# Side chains at a nanobody interface

The target is a DUF559 domain-containing protein from Actinomycetes.

Target sequence: MHVQARVVDERGVVLARVDFLFDQGVIGEFDGRVKYSSHLRPGETSADVVFREKLREDALREAGWIVIRWTWAVLAHPDRLIQRIRRALDEAHRQQRPSRLWVPAA

Starting nanobody, numbered sequentially along the chain: QVQLQESGGGLVQAGDSLRLSCTTSGSTSGIIGIGWFRQAPGEEREFGASINSDGSTEYADSVKGRFTISRDNAKNTVYLQMNSLKAEDTAVYYCAALSRDRGSIRGFDVYWGQGTQVTVSS

Modelled complex:
Amino acid sequence: MHVQARVVDERGVVLARVDFLFDQGVIGEFDGRVKYSSHLRPGETSADVVFREKLREDALREAGWIVIRWTWAVLAHPDRLIQRIRRALDEAHRQQRPSRLWVPAA
Amino acid sequence: QVQLQESGGGLVQAGDSLRLSCTTSGSTSGIIGIGWFRQAPGEEREFGASINSDGSTEYADSVKGRFTISRDNAKNTVYLQMNSLKAEDTAVYYCAALSRDRGSIRGFDVYWGQGTQVTVSS
């Protein structure tokens, strides 16, 4: 598992920097913020942020990654989170994708 | 290896305010965020509020508008300002640090403080 890894395409272009990367094909995203209202770019609405985050997640999935998300609330129940991660890793293994490209954090 | 120390708990009356403190020490450079949780007798531990390393905050619906989380990076301390306290806020309050993990299947570690009692009498 790697933190703050950069997912890349076949040309090495960075698609996204992700919170957690499991090199068996799973990305973990810590999604516990009201980011759609508190992280607006200039001229951006909450709907724009939602759409931008959807495009980012779609790009990760198109690159062959399984994306799971969790919040602060699940940290009170760590066994539930571990089970979710393990199920995702099992699914990524079953998919047998040729490669999922990434580079470590700088 | 992150150590957390809560302080500021006590006995207060409904409508009062308290400020809890969570001081972190040890290997703090990997901390991604700090959260406050609470556990009433006979209940599961529940999320209250959090502040991430980028400064973003989150609140449970039950405390939103009454509690404010903030931090002082120079003191390695996160504060929970609790206003308009209710009897339902009576609980042991725990802070937790979410920290990067270098190789486990979980991908991160969660470190917990020992808790501080808050009792709100009606």

All structures and binding effects described here are computed rather than measured.

## The three binding loops

Problem: How does S56D, in the binder's CDR2, alter the interaction?

Solution: The predicted interaction is diminished. S56 has no stable target contact and the variant cannot be placed reliably, so contacts offer no explanation. The template, meaning the best design so far, remains the starting nanobody.

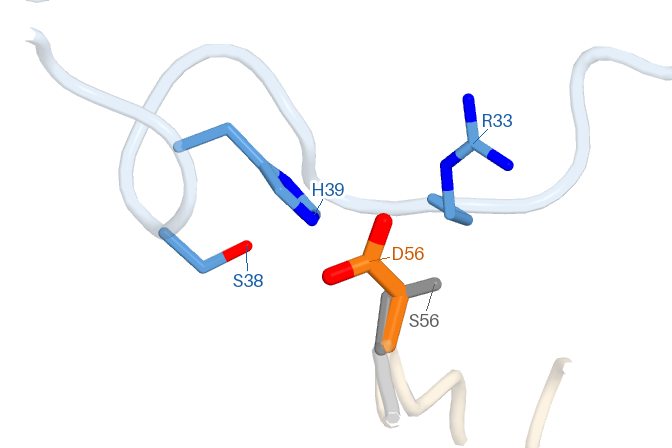
S56D beside target R33, S38 and H39, with the old side chain gray, the new one orange and target residues blue. Here and below, any dashes link polar atoms that lie close in one sampled model; only those that persist from model to model count as bonds in the text.

Problem: Briefly, what does E58T+I105Y+G107T do to binding?

Solution: It impairs predicted binding. Binder E58 in CDR2 and I105 and G107 in CDR3 only graze the target. The variant's position is uncertain, and no single replacement can be blamed.

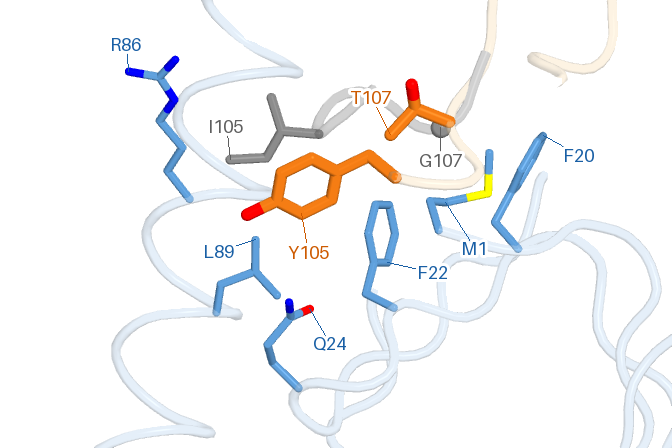
I105Y+G107T with target M1, F20, F22 and R86.

Problem: Does G33V+G35Y+G107S impair binding?

Solution: Yes, modelled binding is impaired, and no clear binding geometry emerges. The binder's CDR1 glycines 33 and 35 brush target W72, while G107 brushes target M1, V3 and F20. Added side chains may lack room.

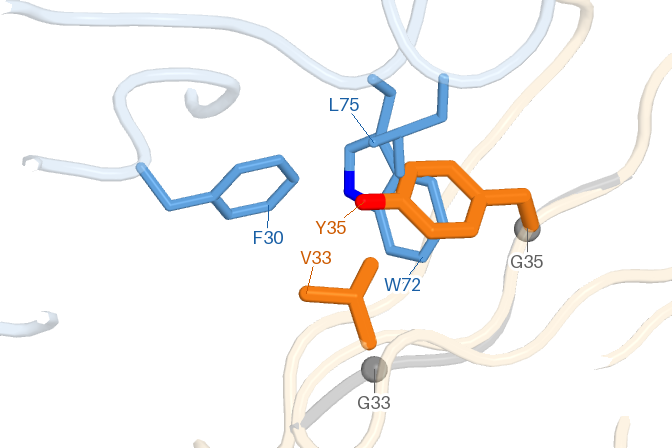
G33V+G35Y with target F30, W72 and L75.

Problem: How does R106M, in CDR3, change the interaction?

Solution: The predicted interaction is greatly enhanced. Arginine merely skims target F22, whereas methionine rests against target I82 and I85. A flexible, nonpolar side chain probably suits this hydrophobic helix face better than a charged one. Binder I32 and N52 also gain contacts with target V3 and F30, respectively. R106M joins the template.

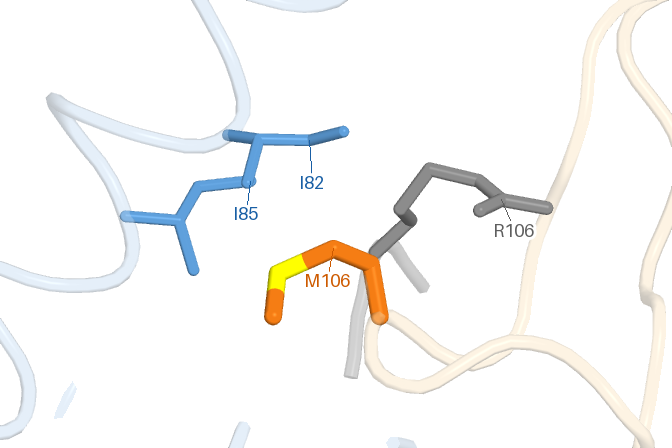
R106M with target I82 and I85.

Problem: In brief, how does S50T+G55D+F108N affect binding?

Solution: It severely impairs predicted binding, leaving the placement unresolved. In the template, CDR2's S50 hydrogen-bonds to target W72, G55 makes little contact, and CDR3's F108 lies against target M1, F20, L81 and I85. Polar asparagine seems ill suited to that patch, though its effect is not isolated.

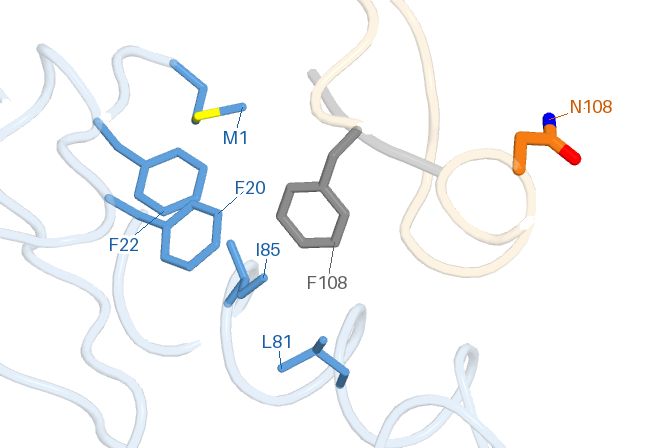
F108N with target M1, F20, L81 and I85.

## CDR1 and its neighbors

Problem: Does G33I+D54L+R100V weaken binding?

Solution: Yes, computed binding is much weaker, with no dependable complex. Binder D54 sits near target D19, so leucine removes a possible charge repulsion, and binder R100 has little contact to lose. Any benefit is apparently outweighed.

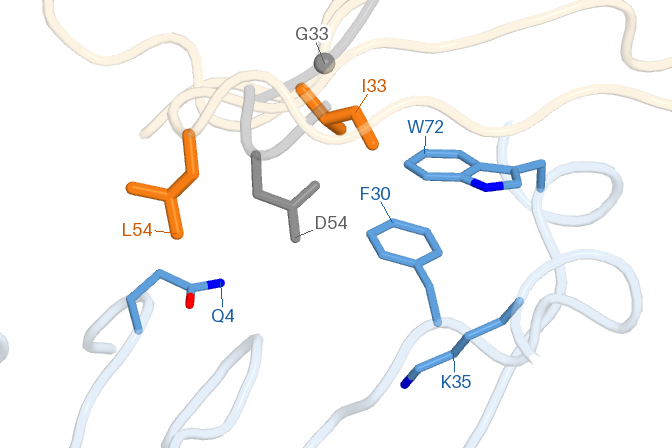
G33I+D54L with target Q4, F30, K35 and W72.

Problem: How does G33I alone alter the interaction?

Solution: The predicted interaction is greatly diminished, and the binder again lacks a reliable position. This replacement alone is enough for a large loss. Beside target W72, glycine may provide room, or a backbone shape, that branched isoleucine cannot.

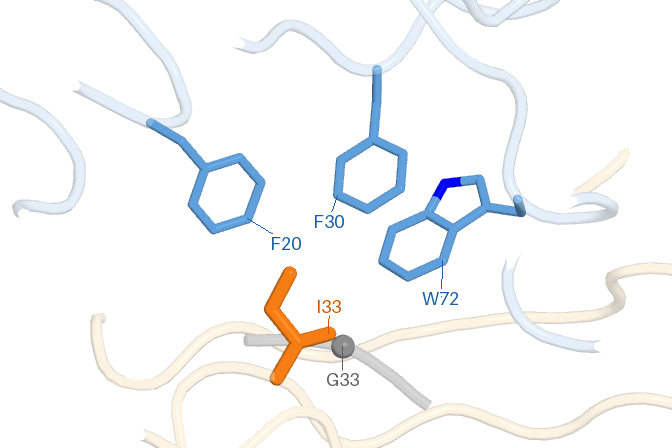
G33I with target F20, F30 and W72.

Problem: Briefly, what does I32F+N52F+F108I mean for binding?

Solution: A large predicted loss. In the template, CDR1's I32 contacts target V3 and F20, while CDR2's N52 meets target F30 and hydrogen-bonds to W72. The variant gives up that polar group and the binder's F108 ring, but its geometry is too uncertain to separate the causes.

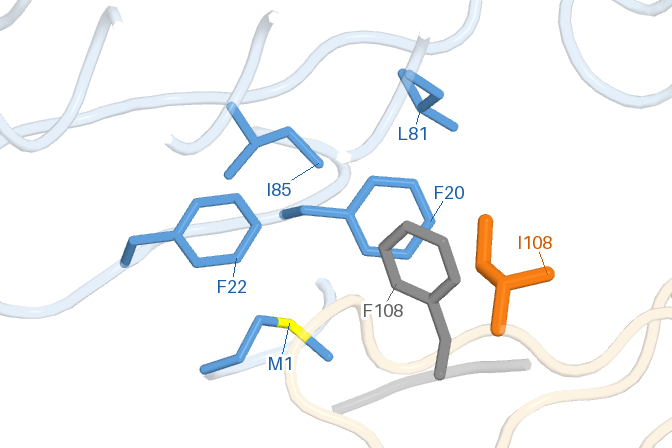
F108I with target M1, F20, L81 and I85.

## Along CDR2

Problem: Does N52L impair binding?

Solution: Yes, predicted binding is impaired. Leucine touches target F30, R33 and W72 but cannot make asparagine's hydrogen bond to W72, and binder F108 loses target F20. Added packing apparently does not repay these losses.

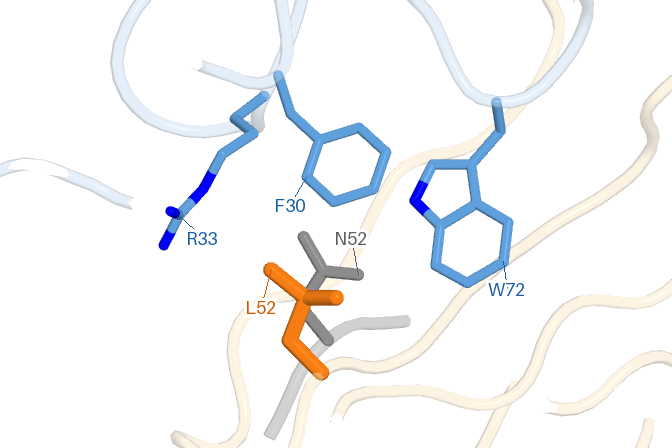
N52L with target F30, R33 and W72.

Problem: How does E58L alter the interaction?

Solution: The modelled interaction is diminished. In this template, binder E58 lies against target R33 and T71 and hydrogen-bonds to the W72 backbone. Leucine cannot accept that bond and only grazes the area, which probably explains the decline.

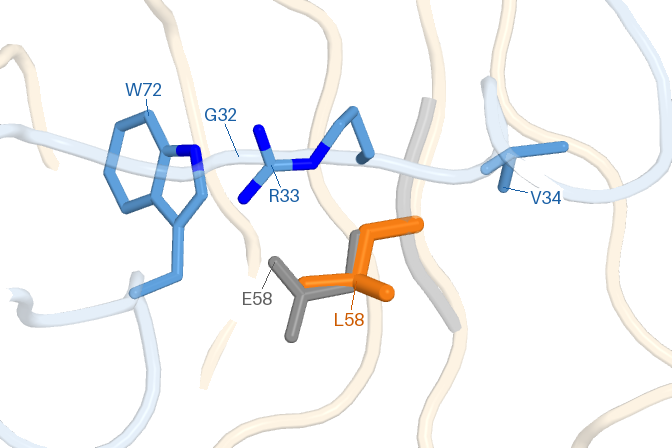
E58L with target G32, R33, V34 and W72.

Problem: In short, what does S50T alone do to binding?

Solution: It impairs predicted binding. Threonine still touches target W72 but loses serine's hydrogen bond. Its extra methyl group may turn the hydroxyl away.

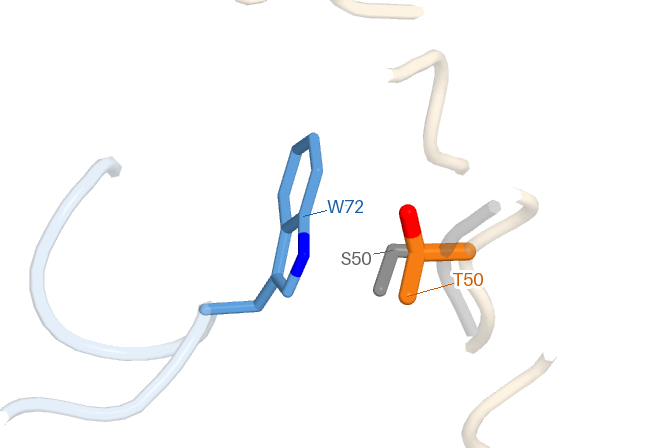
S50T with target W72.

Problem: Does I34F+S50Y+T57F weaken binding?

Solution: Yes, predicted binding falls sharply. Binder Y50 contacts target W72 without serine's hydrogen bond. Binder F57 loses threonine's backbone hydrogen bond to target V34 and most of its contact with Y36, while CDR1 position 34 stays marginal. The rings may disturb CDR2's close fit.

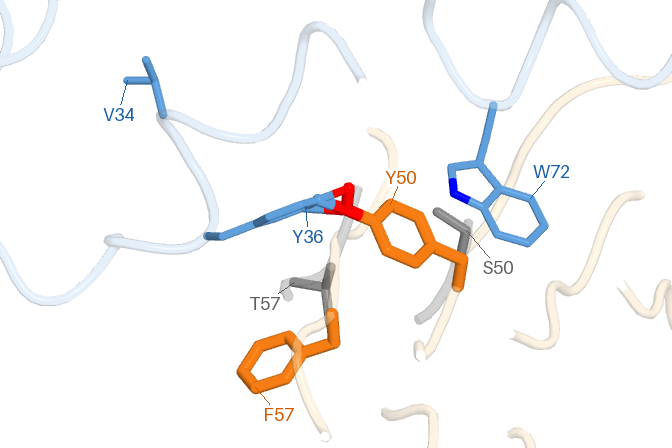
S50Y+T57F with target V34, Y36 and W72.

Problem: How does G35V+S56Y+G107I change the interaction?

Solution: The computed interaction is greatly diminished, with no settled placement. In this template, binder S56 fits against target R33 and K35, and both glycines make only light contact. All three positions grow, so crowding is plausible.

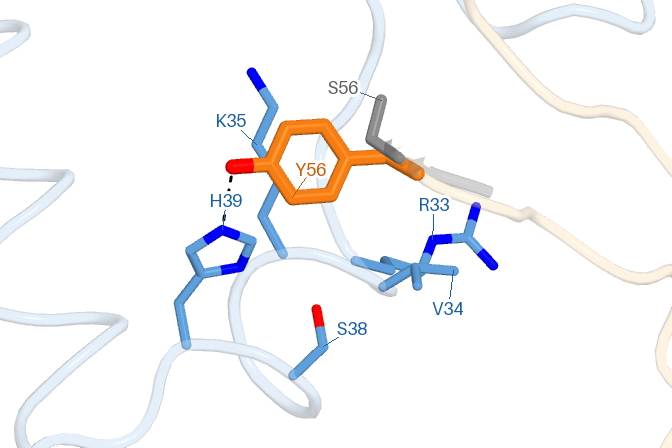
S56Y with target R33, V34, K35 and H39.

## CDR3 and the adjoining loops

Problem: Briefly, how does F108L affect binding?

Solution: It severely impairs predicted binding. Leucine keeps contact with target M1 and F20 but loses L81 and I85. Hydrophobicity alone seems insufficient: spanning this patch probably takes the reach of a ring.

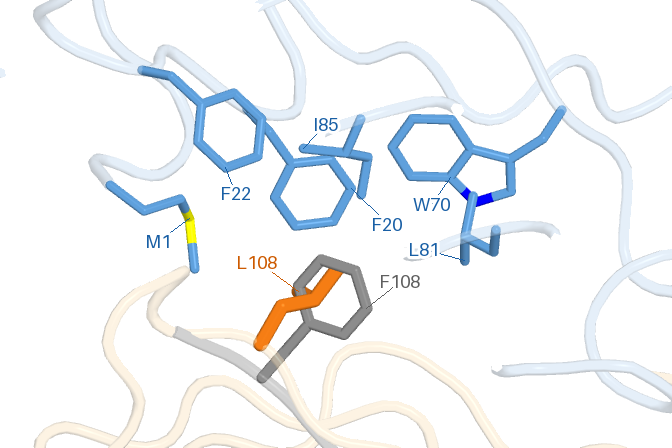
F108L with target M1, F20, L81 and I85.

Problem: Does G35K+S56T+F108A impair binding?

Solution: Yes, heavily, in a prediction that yields no trustworthy arrangement. Alanine removes the binder's F108 ring, lysine adds bulk and charge near target W72, and threonine adds a branch near target R33 and K35. Each could contribute.

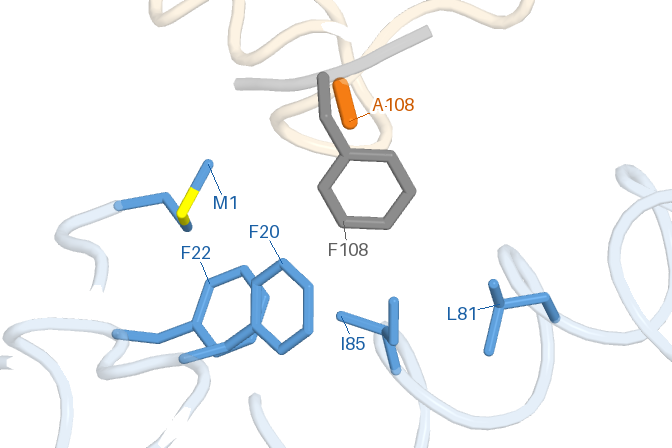
F108A with target M1, F20, L81 and I85.

Problem: How does N52D+L98Y+F108W alter the interaction?

Solution: The predicted interaction is enhanced, and the binder shifts. Its D52 retains the hydrogen bond to target W72, though not the F30 contact. In CDR3, Y98 keeps leucine's contacts with target F30, W72 and L75 and adds a hydrogen bond to W70. Binder W108 leaves target M1, retains F20, L81 and I85, and reaches W70, P78 and I82.

Broader aromatic packing with polar bonds preserved is a plausible reason, but the credit belongs to the set. All three replacements join R106M in the template.

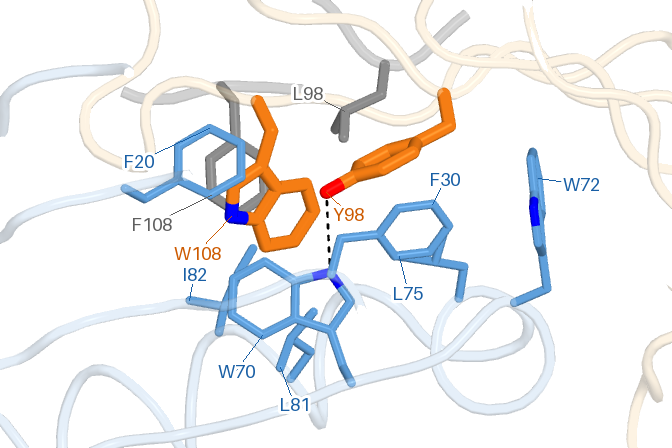
L98Y+F108W with target F20, F30, W70, W72, L75, L81 and I82.

Problem: In brief, what does W108E do to binding?

Solution: It impairs predicted binding. The binder moves, and glutamate holds none of tryptophan's contacts, probably because burying a charge in this hydrophobic patch is costly. Binder V110 and W112 also lose target P78.

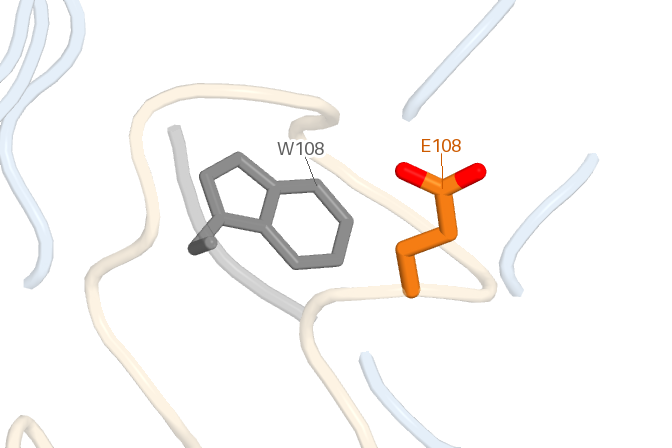
W108E, with no target residue drawn.

Problem: Does I32R+G33R+Y98T weaken binding?

Solution: Yes, modelled binding is much weaker. The binder shifts, and its R32 loses isoleucine's contact with target F30. Binder R33 and T98 both meet target W72, the threonine with a hydrogen bond, but tyrosine's contacts with target F30, W70 and L75 vanish. So do the hydrogen bonds from binder S50 and D52. The new contacts seem a poor exchange.

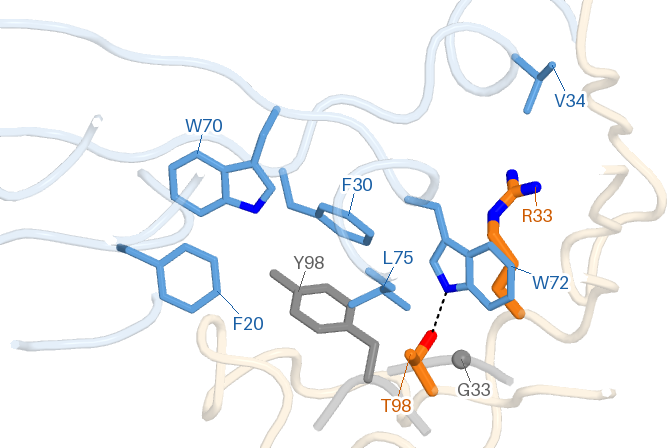
G33R+Y98T with target F30, W70, W72 and L75.

Problem: How does G33L+D52S+V110A change the interaction?

Solution: The predicted interaction is greatly diminished, and the geometry is unresolved. The variant shortens binder D52, which bonds to target W72, and CDR3's V110, which touches target P78. Leucine at binder position 33 may repeat the difficulty of G33I. The template is kept.

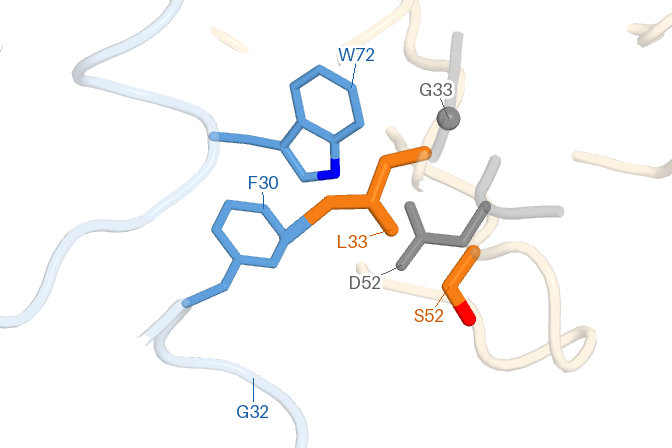
G33L+D52S with target F30, G32 and W72.

## The whole interface

The best design overall carries N52D+L98Y+R106M+F108W. It is predicted to bind far better than the starting nanobody, with moderate confidence in the modelled interface.

Final sequence: QVQLQESGGGLVQAGDSLRLSCTTSGSTSGIIGIGWFRQAPGEEREFGASIDSDGSTEYADSVKGRFTISRDNAKNTVYLQMNSLKAEDTAVYYCAAYSRDRGSIMGWDVYWGQGTQVTVSS

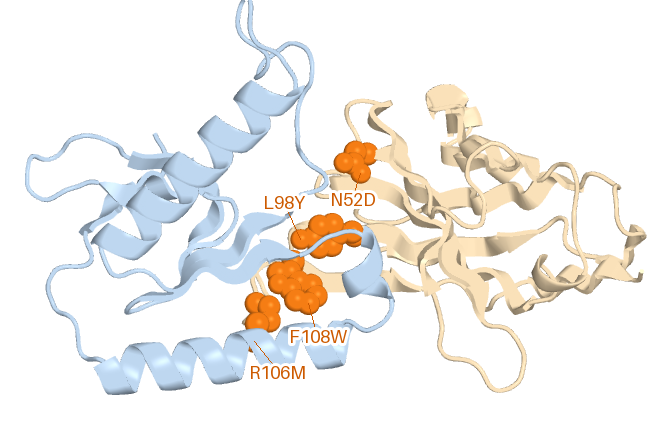
The final complex, with the target pale blue, the binder pale orange and side chains that differ from the start as orange spheres.

The predictions favor a CDR3 that covers the target's hydrophobic surface: methionine at 106 against target F22, I82 and I85, and a large aromatic at 108 spanning target F20, L81 and I85. Tryptophan there and tyrosine at binder 98, which bonds to target W70, are supported as a set with binder D52.

Around target W72, they favor small hydrogen-bonding side chains on the binder: serine at 50, and aspartate or asparagine at 52. Binder 58 fares better as glutamate than as leucine. The binder's framework, never varied, also carries the interface, with F37 and F47 against target W72 and E44 in a salt bridge with target R80.

The predictions argue against a smaller or charged side chain at binder 108, against trading CDR2's hydrogen bonds for nonpolar bulk, and against enlarging binder G33. The same caution may apply to binder G35 and G107, although these change only in combinations.